# Questions at the interface of a nanobody and U8 snoRNA-decapping enzyme

The target, U8 snoRNA-decapping enzyme from Orbiculariae: MDFSCILVEKRKFELIEFKNALNLPEYSHAAHCCIYSRTSTQFKKYKSPALVSMQMRFDGRLGFPGGKVGKGEDVLDAVNRELQEEINLNPKYSLKEENYLFTHTDSSRKTCFHFYSKEVSKADFEAIEKDTLQAEDYGIETMGIIRVPLFTIKDGFRGFPAFLTNTFAGNSKSQLLGFLLHFNLITSEEIVTAVKSSKNPLF

The starting nanobody: DVQLVESGGGLVQPGGSLRLSCAASESISSNDLMAWYRQGPGEQRELVAVIISGDKTDYADSVKGRFTISRDNAKNMVYLLMSNLRPEDTAVYYCNRNNFAPWGQGTQVTVSS

Predicted complex (target, then binder):
């Protein structure tokens, strides 16, 4: 089935309700956030419908800002703490419960991955990019901040499909694709086509 | 946030037909990915049918030619028309939006002589 590559995870990452995730015994928790702007941008004739931020990690894998939730630490407090440490996020952009998007569970590692999103203006997105250079973890755990290319050039591969061939940390590819589908930032057909073109249909 | 309620299941003889419905609590976008899954006793949930933007569809090989997914975005409805049903189609059927909505209760389909 051609579309199964985006719908069916490798049975490694399954959706779970937030409150049920908190009740799993002996599970570790992590929380991450996607900062984005619905601003259309253009590279030559290619339009990108949004600005979406990810990071190059110290280990060469792509991911979102975030990290482990400490023992006894509130999930929302943890992700806000990590955003300050990793991207020097101005407190005015602190996440609230309404920014929660979904949770994945990985039973093989006994880990829940909580995912948040924060929409900001283009100006605020750019300010956040600049402030990231001053983050405590910049140059240590974070090697760089990147924009996700949400366009595909005429060869059908360069742009978003080629981006999807990178190595992603944990479930961050699944988080990216789920985020894009949820907000319809690109169409489901565009996502399916890009995943197929990447030659590694991962969820 | 978006809640999906499956209905239309029941007991049917082999060779019979059923139409499943999925009602969404909020508007379904033409850009949404909508899917039907099923889970038989003791089995893992499997993808059955998917419809994406442009009303393009795809199906599991086991149901291709017998099942048809469709949607009516104005009514916030997704459908699965099942024809020529077989005992192996017996399962709880679930609707899903954009592959990360929480699972609903599903609707039971039982194909038995």
């Amino acid at each position: 089935m051609d579309f199964s590559c985006i719908l069916v995870e490798k049975r490694k990452f399954e959706l779970i309700e937030f409150k049920n995730a908190l009740n799993l015994p002996e599970y570790s928790h992590a929380a991450h956030c996607c900062i984005y702007s619905r601003t259309s941008t253009q590279f030559k004739k290619y339009k990108s419908p949004a600005l979406v931020s990810m990071q190059m990690r110290f280990d060469g894998r792509l991911g979102f800002p975030g990290g482990k939730v400490g023992k006894g630490e509130d999930v929302l407090d943890a992700v806000n703490r990590e955003l300050q440490e990793e991207i020097n996020l101005n407190p005015k952009y602190s996440l609230k419960e309404e920014n929660y998007l979904f949770t994945h569970t990985d039973s093989s590692r006994k880990t829940c991955f909580h995912f948040y999103s924060k929409e900001v203006s283009k100006a605020d997105f750019e300010a956040i990019e600049k402030d990231t250079l001053q983050a405590e973890d910049y140059g240590i755990e974070t090697m760089g901040i990147i924009r996700v290319p949400l366009f595909t050039i005429k060869d059908g591969f360069r742009g978003f499909p080629a981006f999807l061939t990178n190595t992603f940390a944990g479930n961050s590819k699944s988080q990216l694709l789920g985020f894009l589908l949820h907000f319809n930032l690109i169409t489901s057909e565009e996502i399916v086509t890009a995943v197929k073109s990447s030659k590694n249909p991962l969820f | 946030d978006v809640q999906l309620v499956e209905s239309g299941g029941g007991l049917v003889q082999p060779g019979g037909s059923l139409r499943l419905s999925c009602a969404a609590s909020e508007s379904i976008s033409s850009n949404d990915l909508m899917a039907w899954y099923r889970q038989g006793p003791g089995e893992q949930r499997e993808l059955v049918a998917v419809i994406i933007s442009g009303d393009k569809t795809d199906y599991a090989d086991s149901v291709k030619g017998r099942f048809t997914i469709s949607r009516d975005n104005a009514k916030n409805m997704v459908y699965l028309l099942m024809s020529n049903l077989r005992p192996e189609d017996t399962a709880v059927y679930y609707c899903n939006r954009n592959n990360f909505a929480p699972w609903g209760q599903g609707t039971q389909v039982t194909v038995s002589s």

The site combines hydrophobic target residues, including Phe3, Ile6, Leu7 and Leu181, with a largely polar stretch from Asn184 to Glu189. Numbering runs sequentially along each chain, and residues belong to the binder unless identified as the target's. Every structure and outcome here is computed, and none is measured.

## 1. p.Asn31Ile and p.Phe100Ile

Is this pair good or bad for binding?

Prediction: Bad.

In CDR1, Asn31 lies against target Asn184 and Thr187; in CDR3, Phe100 meets target Leu15, Phe102, Gly178 and His182. The mutant gives up both an amide and an aromatic ring and cannot be placed reliably. Either loss could matter.

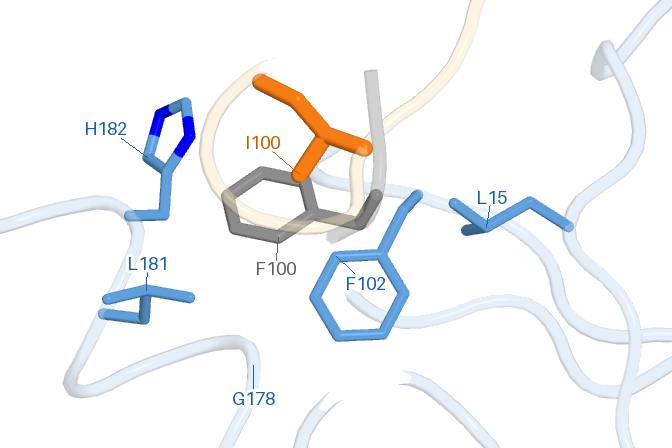
The p.Phe100Ile mutation near target Leu15, Phe102 and His182, with the old side chain gray, the new orange and the target blue. Each close-up shows one of several predicted models, with close polar atoms joined by dashes; the text follows the consensus of the predictions, so the two can differ.

## 2. p.Asn31Thr and p.Ser53Thr

What do these mutations do to affinity?

Prediction: They reduce it.

The backbones of Asn31 and CDR2's Ser53 both hydrogen-bond to target Ser188. Branched threonines might crowd this arrangement, although the mutant yields no dependable pose to check.

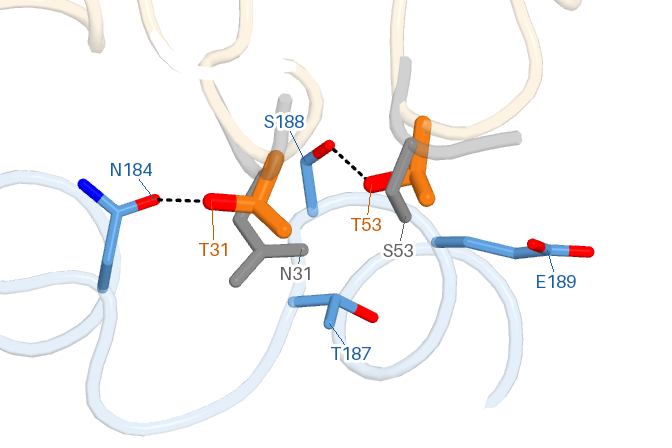
Mutations p.Asn31Thr and p.Ser53Thr beside target Asn184, Ser188 and Glu189.

## 3. p.Leu33Asn and p.Asn98Leu

Does this exchange sacrifice binding strength?

Prediction: Yes, a great deal.

Leu33 rests on target Ile6, Leu7 and Leu181, the last also touched by Asn98. An amide at 33 may suit that oily patch poorly, but two residues change and the resulting pose is uncertain.

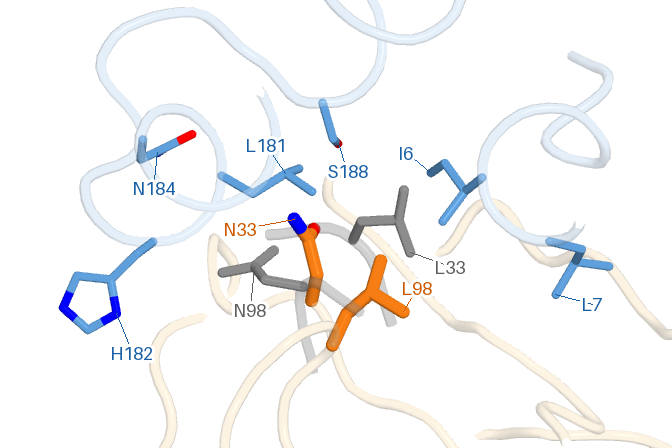
Mutations p.Leu33Asn and p.Asn98Leu near target Ile6, Leu7 and Leu181.

## 4. p.Asn99Trp and p.Ala101Trp

Are two tryptophans in CDR3 favorable for binding?

Prediction: Yes, favorable. This mutant becomes the running best.

Asn99 contacts target Ile6 and Leu7. As the pose shifts, Trp99 keeps a hydrogen bond to the target's Ile6 backbone and packs against its Ile6, Lys10, Leu177, Leu181 and Ile191. Trp101 leans on target Leu15, which alanine only grazes, and its backbone bonds to target Lys10. Burying more nonpolar surface probably helps, though neither mutation earns the credit alone.

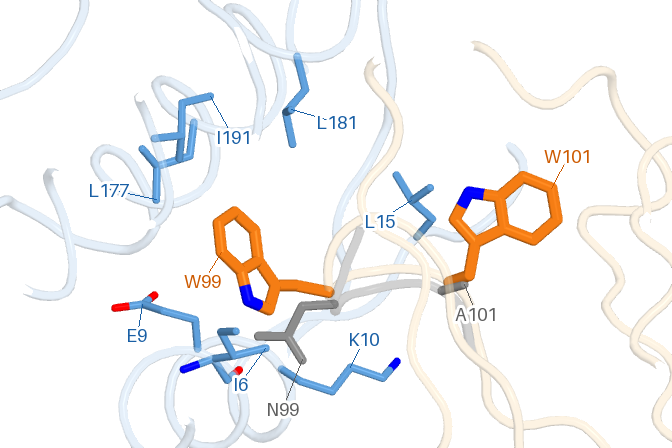
Mutations p.Asn99Trp and p.Ala101Trp, with the binders overlaid, near target Ile6, Lys10, Leu15 and Leu177.

## 5. p.Leu33Ile

True or false: this mutant binds less tightly than the running best.

Prediction: False; it binds more tightly and is carried forward.

In the shifted pose, Leu33 only brushes the target. Ile33 settles against target Leu181, Ser188 and Val192, suggesting that branching nearer the backbone fits this surface better.

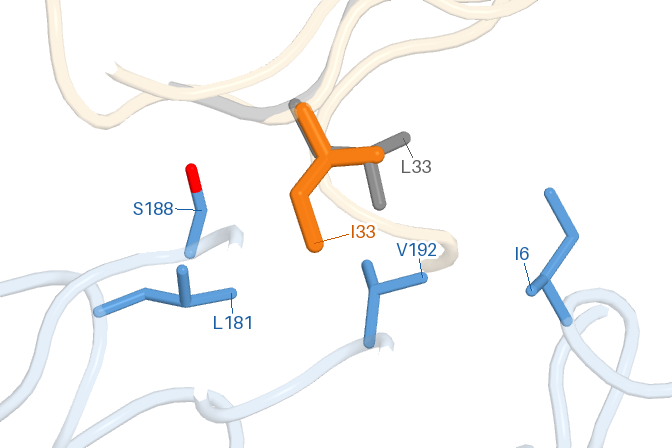
Mutation p.Leu33Ile among target Ile6, Leu181, Ser188 and Val192.

## 6. p.Ser29Asn

Good or bad for binding: a larger polar residue here in CDR1?

Prediction: Neither, so the running best stands.

Neither residue holds a steady contact with the target. Trp99 loses its bond to target Ile6, with little apparent cost.

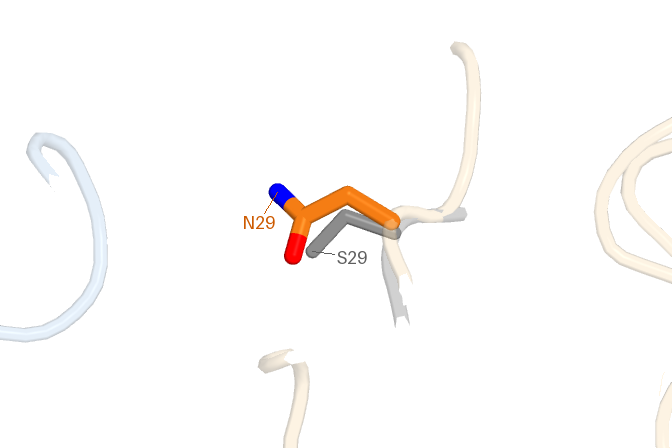
Mutation p.Ser29Asn, with no target residue near enough to draw.

## 7. p.Ile33Arg and p.Ser53Tyr

What happens to affinity with these bulkier residues?

Prediction: It falls sharply.

Ile33 sits against mostly nonpolar surface, while Ser53 hydrogen-bonds to target Ser188 and the Glu189 backbone. No convincing pose emerges. A buried charge, a crowded ring or both could be responsible.

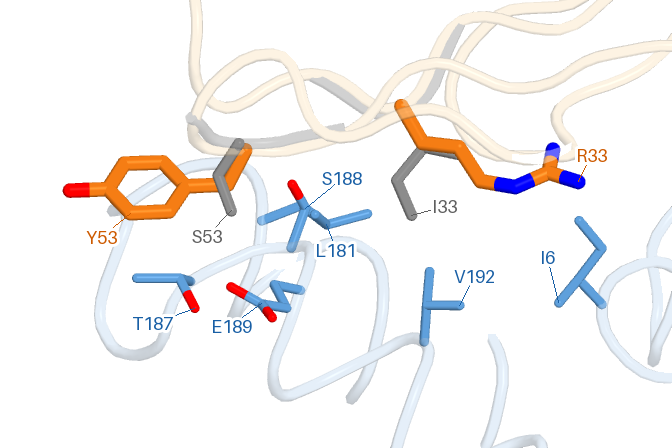
Mutations p.Ile33Arg and p.Ser53Tyr overlaid on the earlier pose, near target Leu181, Ser188 and Glu189.

## 8. p.Asn31Ile

Does this mutation on its own sacrifice binding strength?

Prediction: Yes, severely.

In the running best, the Asn31 side chain hydrogen-bonds to target Asn184 and to the backbone of target Ile186 and Ser188. Isoleucine is similar in size, but its side chain can neither donate nor accept such bonds. That probably explains why the mutant finds no reliable placement.

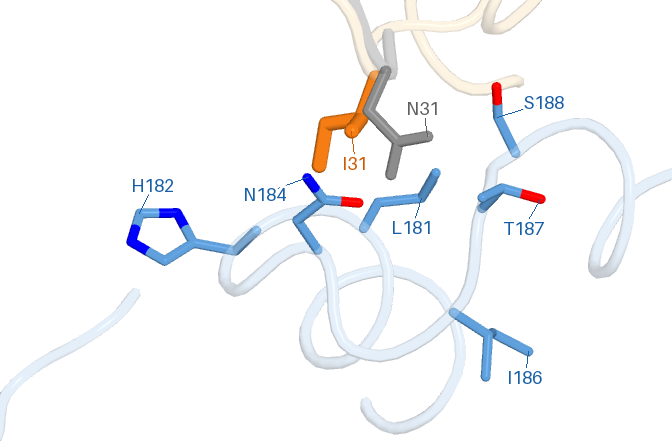
Mutation p.Asn31Ile overlaid on the earlier pose, near target Asn184, Ile186 and Ser188.

## 9. p.Lys56Asn

Is removing this CDR2 charge favorable for binding?

Prediction: No, unfavorable.

Lys56 lies along target Glu189 and forms a salt bridge with it. The shorter, neutral asparagine offers a hydrogen bond instead, apparently an incomplete replacement for that packing and charge pairing.

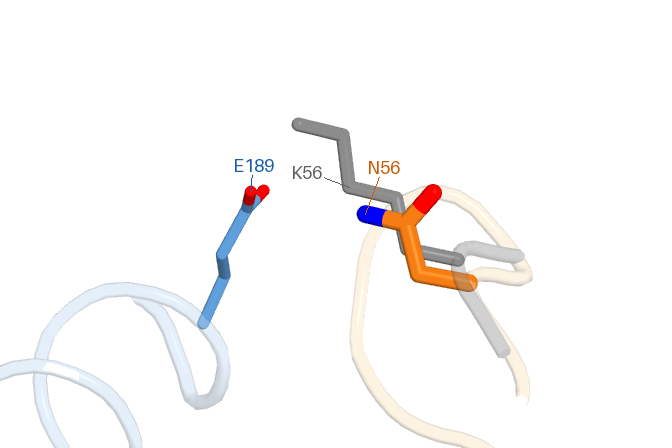
Mutation p.Lys56Asn beside target Glu189.

## 10. p.Pro102Ile

True or false: this CDR3 mutant binds less tightly than the running best.

Prediction: True.

Isoleucine presses on target Leu15, which proline only skims. Elsewhere some contacts form, but Val2 leaves target Leu15, Ile33 leaves target Val192, and Asp1 loses a bond to target Glu17. Proline's rigidity may help position the loop.

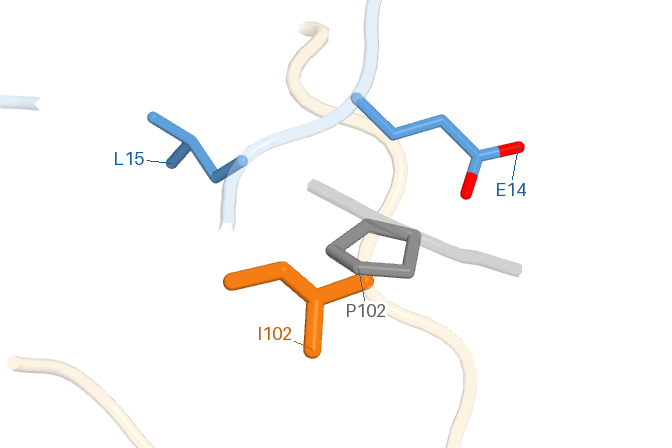
Mutation p.Pro102Ile beside target Glu14 and Leu15.

## 11. p.Ile52Thr

Is a smaller, more polar residue here good or bad for binding?

Prediction: Neither, and Ile52 stays.

Threonine, also branched, preserves contact with target Ser188 and Glu189 and adds Val192. The Lys56 salt bridge disappears, suggesting that this charge pair is not indispensable.

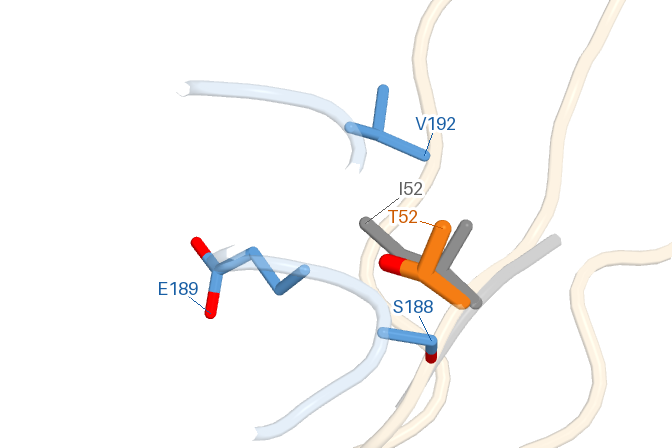
Mutation p.Ile52Thr near target Ser188, Glu189 and Val192.

## 12. p.Asn96Glu and p.Trp99Asp

What do two acidic residues in CDR3 do to affinity?

Prediction: They greatly reduce it.

The pose shifts, and position 96, previously without a steady partner, gains a salt bridge to target Lys10. Asp99 also touches that lysine but lacks tryptophan's contacts with target Ile6, Leu177, Leu181 and Ile191. The lost hydrophobic packing likely outweighs the new attraction.

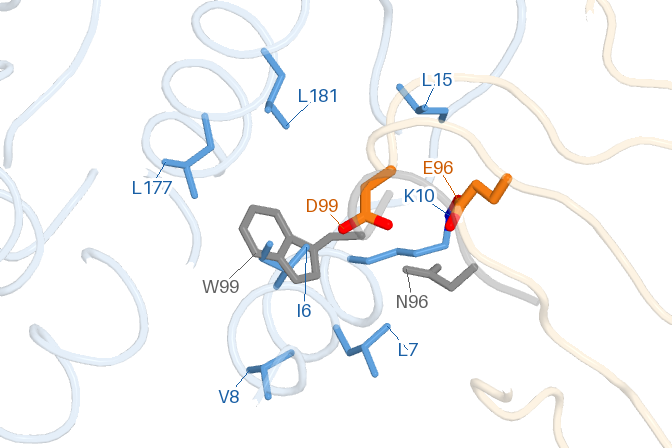
Mutations p.Asn96Glu and p.Trp99Asp near target Ile6, Lys10, Leu177 and Leu181.

## 13. p.Tyr59Met and p.Phe100Trp

Does this pair sacrifice binding strength?

Prediction: No, strength is roughly preserved. The running best is unchanged.

Trp100 retains phenylalanine's contacts with target Leu15, His104 and Ser174 and adds Leu177 and Gly178. Meanwhile, positions 59 and 60 lose touch with target Phe3. The effects may cancel, or both may be small.

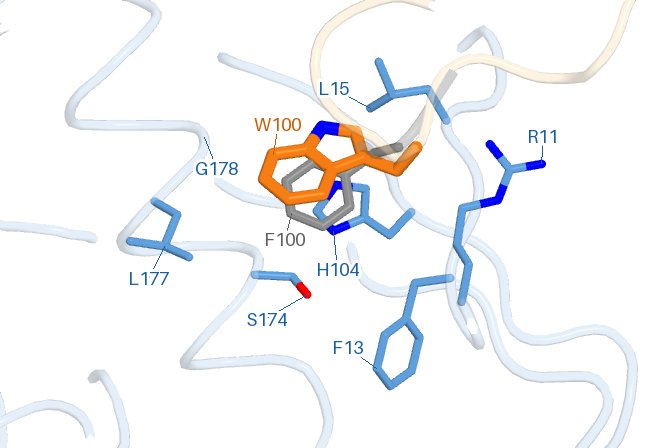
Mutation p.Phe100Trp near target Leu15, His104, Ser174 and Leu177.

## 14. p.Asn98Met

Would you call this CDR3 mutation favorable for binding?

Prediction: Yes, favorable, and it joins the running best.

Asn98 touches target Leu181, whereas Met98 lies against target Ile6 and Leu7 in a shifted pose. A flexible, nonpolar chain plausibly suits those neighbors. Ile52 and Asp58 also gain contacts with target Phe3, although Asn31 loses some packing.

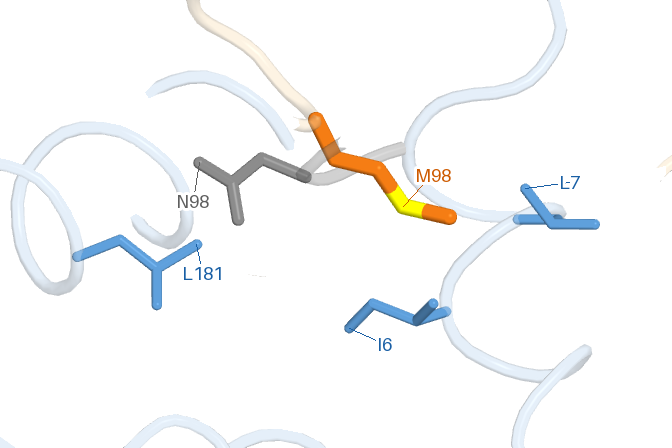
Mutation p.Asn98Met among target Ile6, Leu7 and Leu181.

## 15. p.Ser29Thr

True or false: this mutant binds less tightly than the running best.

Prediction: False; binding is roughly equal, and Ser29 stays.

Both residues merely graze target Asn184, so the extra methyl group seems to have little to engage.

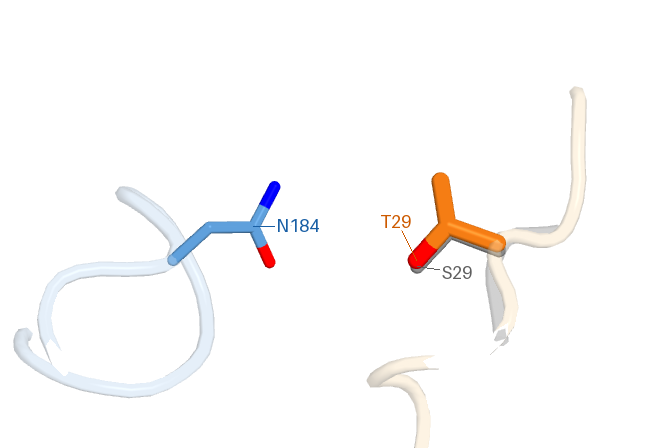
Mutation p.Ser29Thr near target Asn184.

## 16. p.Thr57Gly

Good or bad for binding: removing this CDR2 side chain?

Prediction: Very bad.

Thr57 hardly reaches target Phe3, yet the mutant has no trustworthy pose. Direct contacts do not explain this. Glycine may loosen the backbone that positions Lys56 and Asp58.

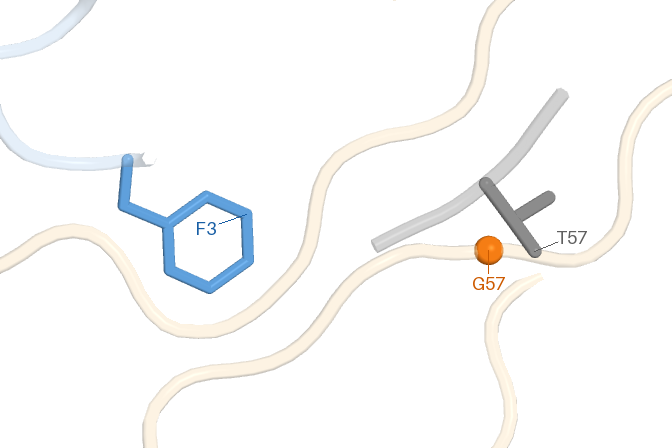
Mutation p.Thr57Gly near target Phe3.

## What does this target want?

The best design overall carries p.Leu33Ile, p.Asn98Met, p.Asn99Trp and p.Ala101Trp. It is predicted to bind far better than the starting nanobody, through a confidently modelled interface.

Its sequence: DVQLVESGGGLVQPGGSLRLSCAASESISSNDIMAWYRQGPGEQRELVAVIISGDKTDYADSVKGRFTISRDNAKNMVYLLMSNLRPEDTAVYYCNRMWFWPWGQGTQVTVSS

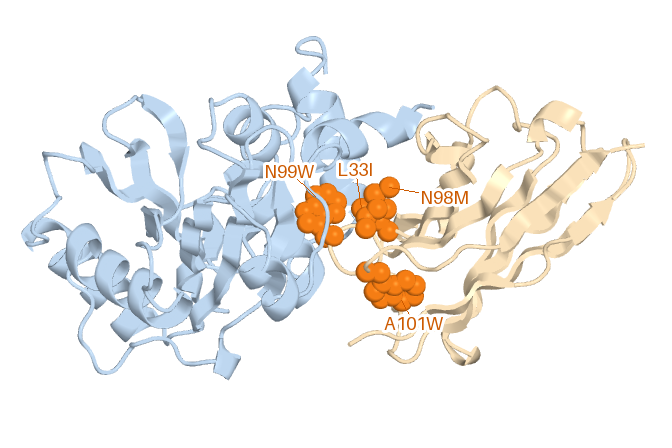
The final complex, with the target pale blue, the binder pale orange and the mutated side chains as orange spheres.

The predictions favor a hydrophobic center: branched Ile33 against target Leu181, flexible Met98 against target Ile6 and Leu7, and a broad Trp99 ring reaching target Ile6, Leu177 and Leu181. Position 100 accommodates either aromatic residue tried. Trp101 arrives together with Trp99, and its own contribution remains unresolved.

Around that center, they favor an amide at 31 and a small hydroxyl side chain at 53, hydrogen-bonding to the target's Asn184 to Glu189 stretch. Lys56 pairs with target Glu189, while Val50, Ile52 and Asp58 gather around target Phe3. Positions 29 and 52 tolerate the modest changes tried.

The predictions argue against a nonpolar residue at 31 and against replacing Lys56 with asparagine. Less directly, through paired mutations, they discourage polarity or charge at 33, an acid at 99 and added bulk at 53. They also favor keeping Thr57 and Pro102, which may matter more for the binder's shape than for what they touch.